# Side-chain replacements in a minibinder against Brettanomyces DEBR0S1_16380g1_1

The surface covered by the binder on DEBR0S1_16380g1_1, a Brettanomyces protein, spanned the faces of two helices and the neighbouring strands. Aliphatic side chains and a tryptophan formed its nonpolar part, bordered by glutamate and arginine. The structures and binding effects described here are presumably reasonable estimates, but all were computed and none was measured.

Target sequence: MSGRQDLQTQYNTYQQQIQDLSEKLVQIDSDLHEHEVVVATLRNLPENRRCWRMVDSCLVEMSCKDAVAALSSAITGMKKSTKRMSDEVGKKREEFTQWKQKNNVRIVRAE

Starting sequence of the 67-residue binder: SEVEEVLQLISRLEKIVKDPAVKRKLARLRILAKFLAPPDGDDDEDAKKELREIRRSLEEIKRQAQQ

Co-folded model of the target and the binder:
């Protein structure tokens, strides 16, 4: 069993990990929203309008219809990543709750 | 390339801009640049027009950030 200082370190680590994951989730969710705005913009363009996609510093030409499909696929992937990250946050919070109970942790702020 | 220059400018502005609404606009312009900006030397006037609009928006953001 770790000493008191080890428990405090573990407590701070849980807090930091949950905070980091939560901040990443907020950022991905904002990025997802901006992708959705862009898809809506592209849908207002003619389907045969020329579009491009940057792949490894090379531009690959495609139709606007295909660009919409590519962006929609990226949005679907981002939604899946958001769900996985949301689940991970939940698991980490549950781990933290169980860790606190198992170690009978009482955290007293210095002030 | 011009597209890469635009993307680099967006990255620099993201580092200095603090307003969340402007940061979201920068993220949107990055996505648009990746799909609407033509390669250097392409004659597509509609695509060139879209790139000019993106650059205009970035220059306005840059000007406001330098105040």
């Amino acid at each position: 069993m770790s000493g008191r200082q080890d428990l405090q370190t573990q407590y701070n680590t849980y807090q930091q990990q949950i905070q980091d994951l939560s901040e990443k989730l907020v950022q991905i969710d904002s990025d997802l929203h901006e992708h959705e705005v862009v898809v809506a913009t592209l849908r207002n363009l003619p389907e045969n309008r020329r579009c491009w996609r940057m792949v490894d510093s090379c531009l690959v030409e495609m139709s606007c219809k295909d660009a919409v499909a590519a962006l929609s696929s990226a949005i679907t992937g981002m939604k899946k990543s958001t769900k996985r990250m949301s689940d991970e946050v939940g698991k980490k919070r549950e781990e933290f709750t169980q860790w606190k109970q198992k170690n009978n942790v009482r955290i007293v702020r210095a002030e | 390339s011009e597209v890469e220059e635009v993307l680099q400018l967006i990255s620099r502005l993201e580092k200095i801009v603090k307003d969340p609404a402007v940061k979201r606009k920068l993220a949107r312009l990055r996505i648009l640049a990746k799909f609407l900006a033509p390669p250097d030397g392409d004659d597509d006037e509609d695509a060139k027009k879209e790139l000019r609009e993106i650059r205009r928006s970035l220059e306005e953001i840059k000007r406001q950030a330098q105040q």

In the starting model, the binder's second helix laid R28, I31, L32, F35 and L36 against the target. The following loop and the start of the third helix ran past target R49, R50 and W52, while binder V3 met target M54. Each trial made one replacement in the parent, meaning the best design up to that point.

## 1. I31E

The I31E variant was predicted to engage the target far less strongly than the parent, and was discarded. In the binder's second helix, I31 had rested against target E34, H35 and V38, whereas the glutamate variant could not be placed reliably. The replacement probably removed nonpolar cover from V38 and brought a negative charge close to that of E34.

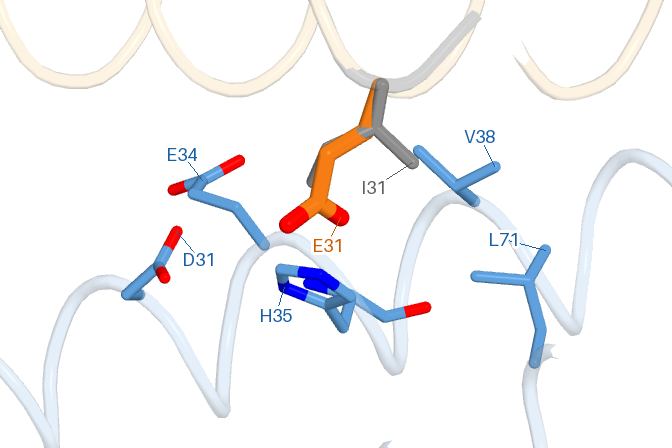
I31E laid onto the parent's pose near target E34, H35 and V38, with the old side chain gray, the new one orange and target residues blue. Throughout, dashed lines are the polar contacts of just the one model drawn; the discussion ignores those that don't recur across predictions.

## 2. A37H

For A37H, binding was expected to be about on par with the parent's, so alanine stayed. Both residues, in the binder's loop, only grazed target W52 and L59. The larger, more polar histidine apparently found room without finding a partner.

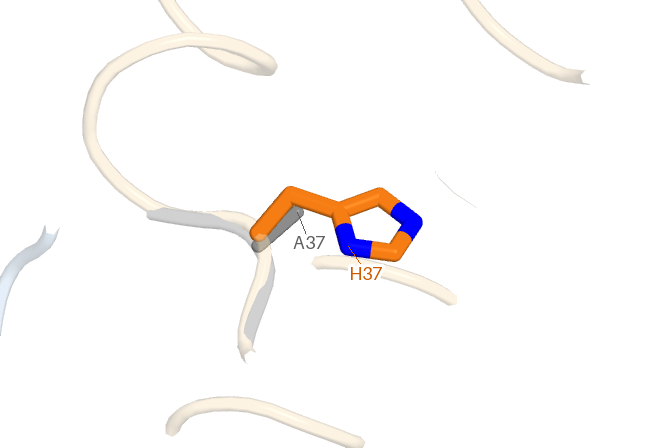
A37H, with no target residue close enough to be drawn.

## 3. F35L

F35L was predicted to leave the binder much less able to bind, and was rejected. Near the end of the second helix, F35 had set its ring against target A67 and L71 and formed a backbone-to-backbone hydrogen bond with target W52. With leucine, the binder's position became uncertain. Since leucine is also hydrophobic and keeps the same backbone groups, its shape may have suited the site poorly.

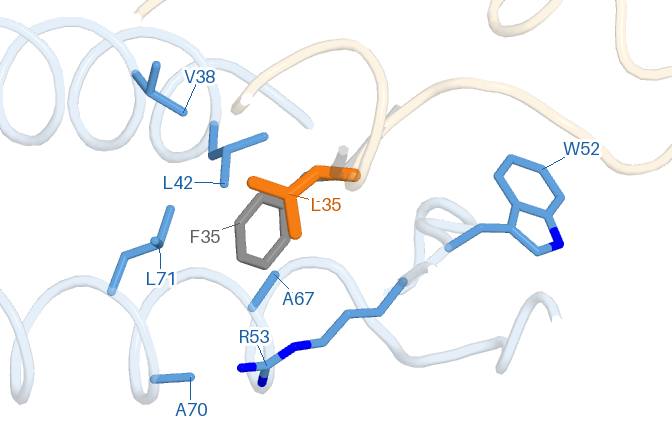
F35L among target V38, L42, W52, A67 and L71.

## 4. E4Q

In the model, the E4Q variant engaged the target about as strongly as the parent, which was retained. In the first helix, E4 had only skimmed target M54 and S57. Glutamine formed a hydrogen bond with S57, and binder R28 settled against target E34. A hydrogen bond at the rim of an interface competes with water, which may explain the lack of benefit.

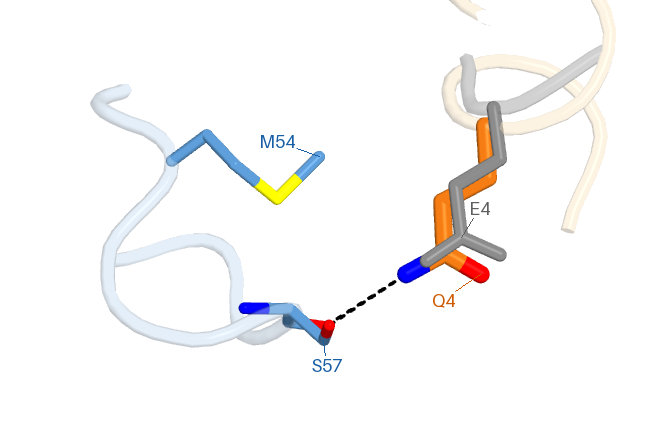
E4Q beside target M54 and S57.

## 5. P38S

For P38S, the expected binding was weaker than the parent's, and proline was kept. In the binder's loop, P38 had lain against target W52, but the serine variant had no dependable placement. Proline offers an aromatic ring a compact nonpolar surface and also restrains the backbone; the flexible, polar serine presumably did neither well.

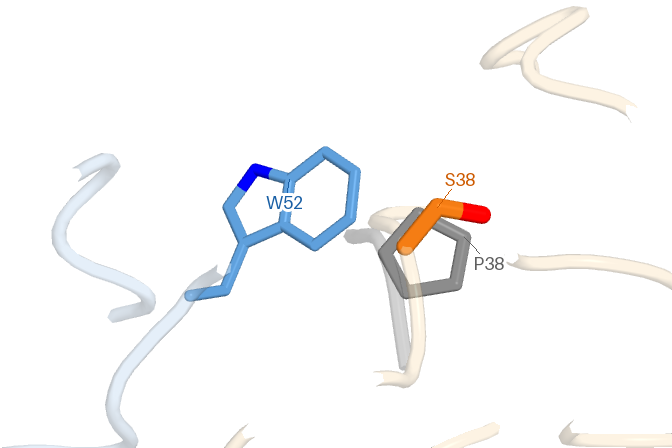
P38S beside target W52.

## 6. A47G

A47G was predicted to make the binder far better able to bind, and the variant became the parent. At the start of the third helix, A47 had pressed against target W52, whereas glycine only brushed target R49 and W52. Binder R28 also came to rest against target E34, although that contact had brought no gain in trial 4.

The contacts alone did not explain so large an improvement. Removing the methyl group may have relieved crowding at W52, or allowed a backbone conformation that seated the preceding loop better.

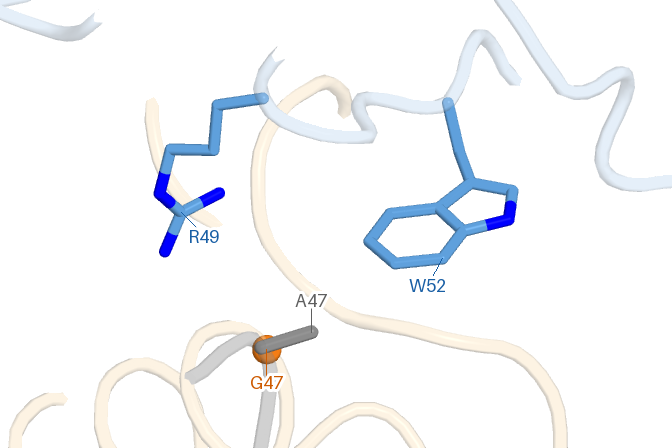
A47G near target R49 and W52.

## 7. P38V

The P38V variant was computed to engage the target far less strongly than the A47G parent, and was dropped. Proline's contact with target W52 gave way to a complex that could not be modelled with confidence. Valine is nonpolar and close to proline in size, so this result and that of P38S together suggested that the ring's shape or its hold on the backbone mattered more than hydrophobicity alone.

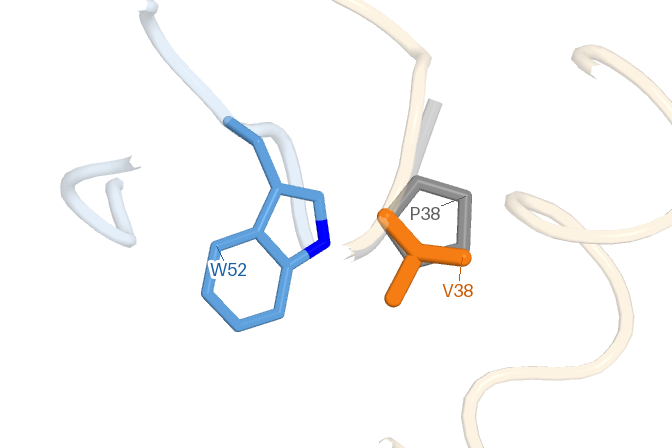
P38V beside target W52.

## 8. D42S

For D42S, binding was expected to be stronger than the parent's, and A47G+D42S was carried forward. In the binder's loop, D42 had formed a salt bridge with target R50, while serine made only slight contact with target W52. A hydrogen bond present in the parent between binder E4 and target S57 was also lost.

These losses did not account for the gain. One possibility was that a small, neutral residue eased crowding or charge repulsion in a loop that also carried D43 and D44.

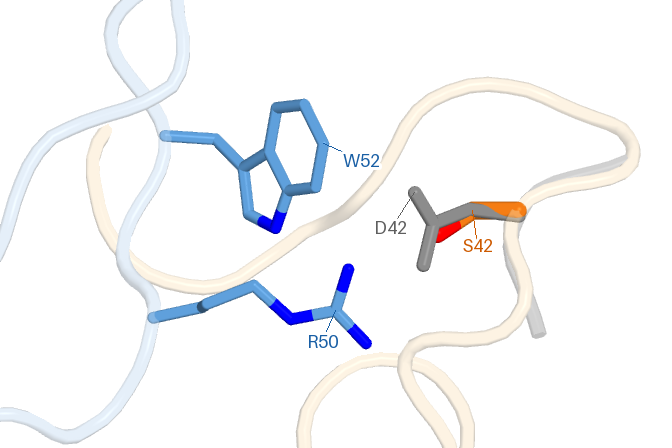
D42S near target R50 and W52.

## 9. S42N

S42N was predicted to leave the binder much less able to bind, so serine remained. Serine had grazed target W52, and asparagine lay loosely near both R50 and W52. Nearby, binder D44 gained a salt bridge with target R50 but lost its hydrogen bond to W52, an exchange that may have been costly. Asparagine resembles aspartate in size but is neutral, so serine's advantage over both seemed to owe more to smallness than to lack of charge.

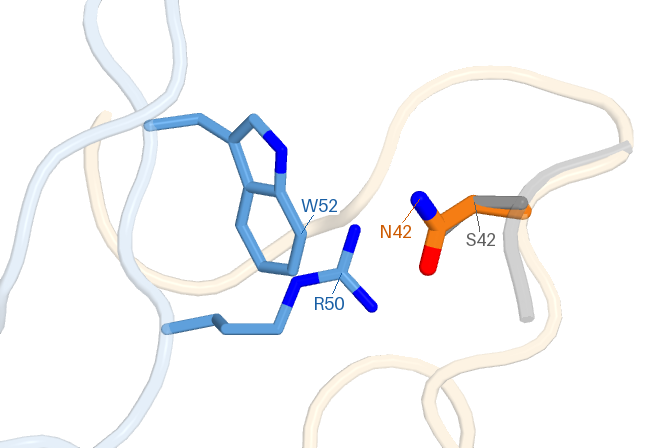
S42N near target R50 and W52.

## 10. F35T

The F35T variant was modelled as engaging the target about as strongly as the parent, and was not adopted. Threonine preserved the backbone hydrogen bond with target W52 and leaned on target C51 in place of A67 and L71. Meanwhile, binder I31 reached target L71, and binder L7 met target M54.

This repacking plausibly compensated for the missing ring, showing that the model did not require an aromatic residue here. Why leucine had fared so much worse was unclear, particularly as it had been tested in a different parent.

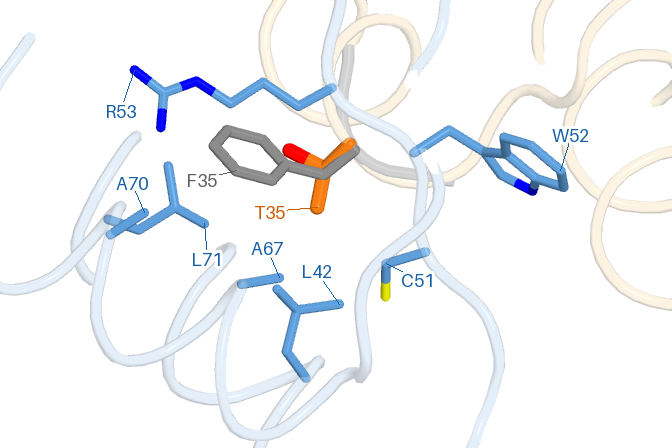
F35T among target C51, W52, A67 and L71.

## 11. A37G

For A37G, the expected binding roughly matched the parent's, and alanine was again kept. Glycine, like alanine, had only marginal contact with target W52 and L59. With histidine also tolerated, the side chain at this loop position appeared to contribute little.

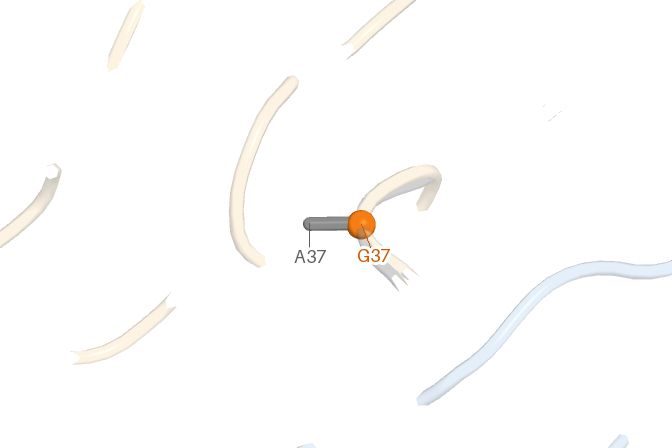
A37G, with no target residue near enough to be shown.

## 12. E4Q

E4Q, now made in A47G+D42S, was predicted to leave the binder about as able to bind as before, and was set aside. Glutamate and glutamine both merely skirted target M54 and S57, and the hydrogen bond of trial 4 did not recur. The charge at this peripheral position thus seemed unimportant in either parent.

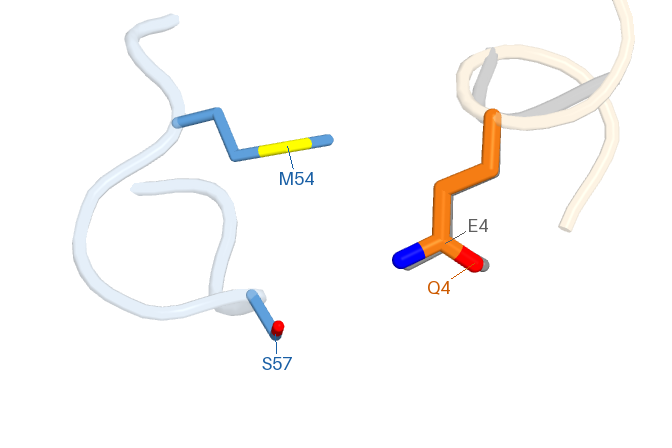
E4Q near target M54 and S57.

## 13. A27I

The A27I variant was predicted to engage the target about as strongly as the parent, which stayed in place. In the second helix, A27 had scarcely reached target E34, whereas isoleucine lay against target S30, D31 and E34. That patch is polar and acidic, so covering it with a hydrocarbon side chain probably offered little reward.

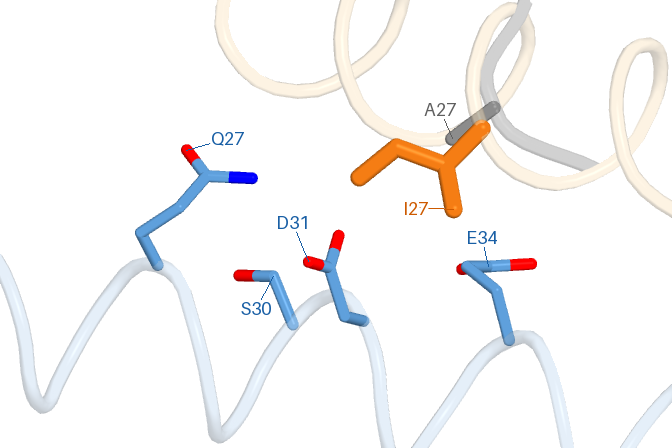
A27I beside target Q27, S30, D31 and E34.

## 14. V22A

For V22A, binding was expected to be comparable to the parent's, and valine was retained. Neither residue, early in the second helix, made lasting contact with the target. Binder R24 lost its contact with target E34, apparently at little cost.

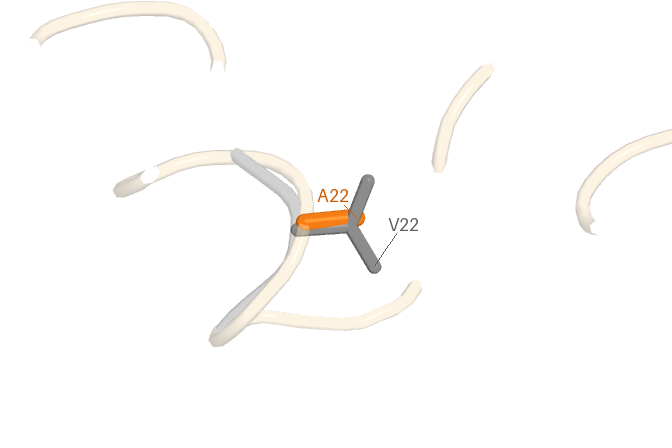
V22A, with no target residue within drawing range.

## 15. D44L

D44L was computed to leave the binder far less able to bind, and was not taken forward. In the binder's loop, D44 had rested against target R50 and formed a hydrogen bond with target W52. The leucine variant had no reliable position on the target. Leucine's side chain can neither accept a hydrogen bond nor complement arginine's charge, and as in trial 9, the setback was consistent with an important bond between D44 and W52.

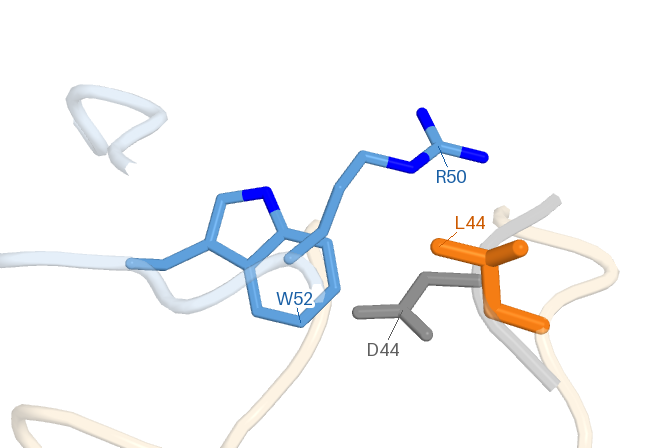
D44L beside target R50 and W52.

## 16. R24N

The R24N variant was predicted to engage the target about as strongly as the parent, so arginine stayed. In the second helix, R24 had lain against target E34. Asparagine kept that contact and added a hydrogen bond to target S30, but neither this bond nor the loss of positive charge seemed to matter much at the edge of the site.

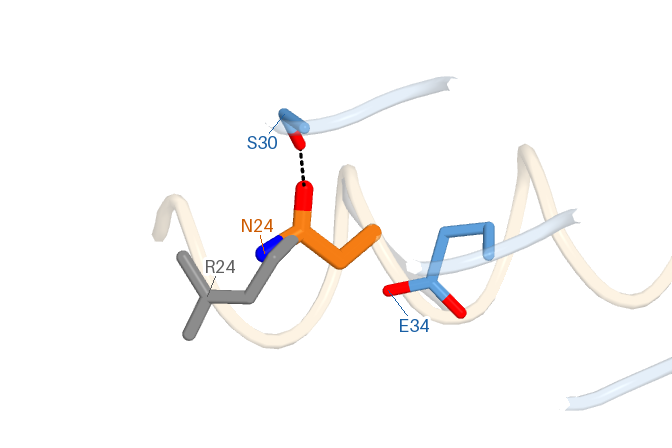
R24N beside target S30 and E34.

## What the target wants from a binder

The best design was A47G+D42S, which had a confidently modelled interface and was predicted to bind far better than the starting design.

Final sequence: SEVEEVLQLISRLEKIVKDPAVKRKLARLRILAKFLAPPDGSDDEDGKKELREIRRSLEEIKRQAQQ

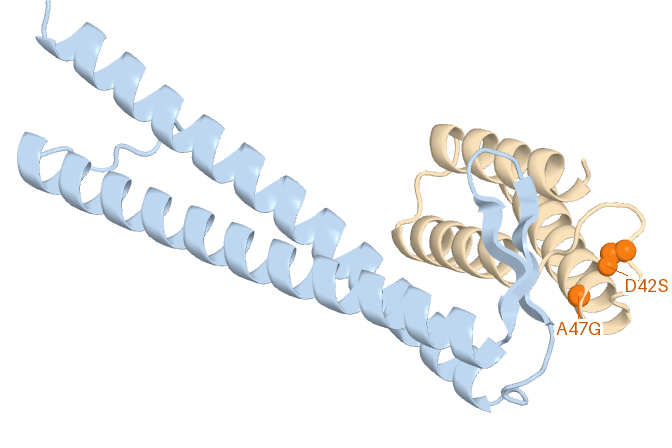
The final complex, with the target pale blue, the binder pale orange and the replaced positions 42 and 47 shown as orange spheres.

On the binder's second helix, the predictions favored a nonpolar residue at position 31, where isoleucine covered target V38 beside E34 and H35. Position 35 made a backbone hydrogen bond with target W52 and accepted phenylalanine or threonine. Other contacts were present but never tested by replacement: binder L32 with target V38, L36 with L42, V3 with M54 and L59, and the salt bridge from R28 to E34.

Around target W52 and R50, the predictions favored proline at binder position 38, aspartate at 44, and small residues nearby, namely serine at 42 and glycine at 47. Binder P39 against target W52 and L59, D43 bonded to R50, and D46 bonded to R49 completed this region, also untested. The replacements tried at binder positions 4, 22, 24, 27 and 37 made little difference, even when they added contacts.

The predictions argued against a negative charge at position 31, leucine at 35 or 44, exchanging the proline at 38, and enlarging the side chain at 42 or 47. Overall, they favored a nonpolar helical face joined to a precisely shaped loop with little bulk beside W52.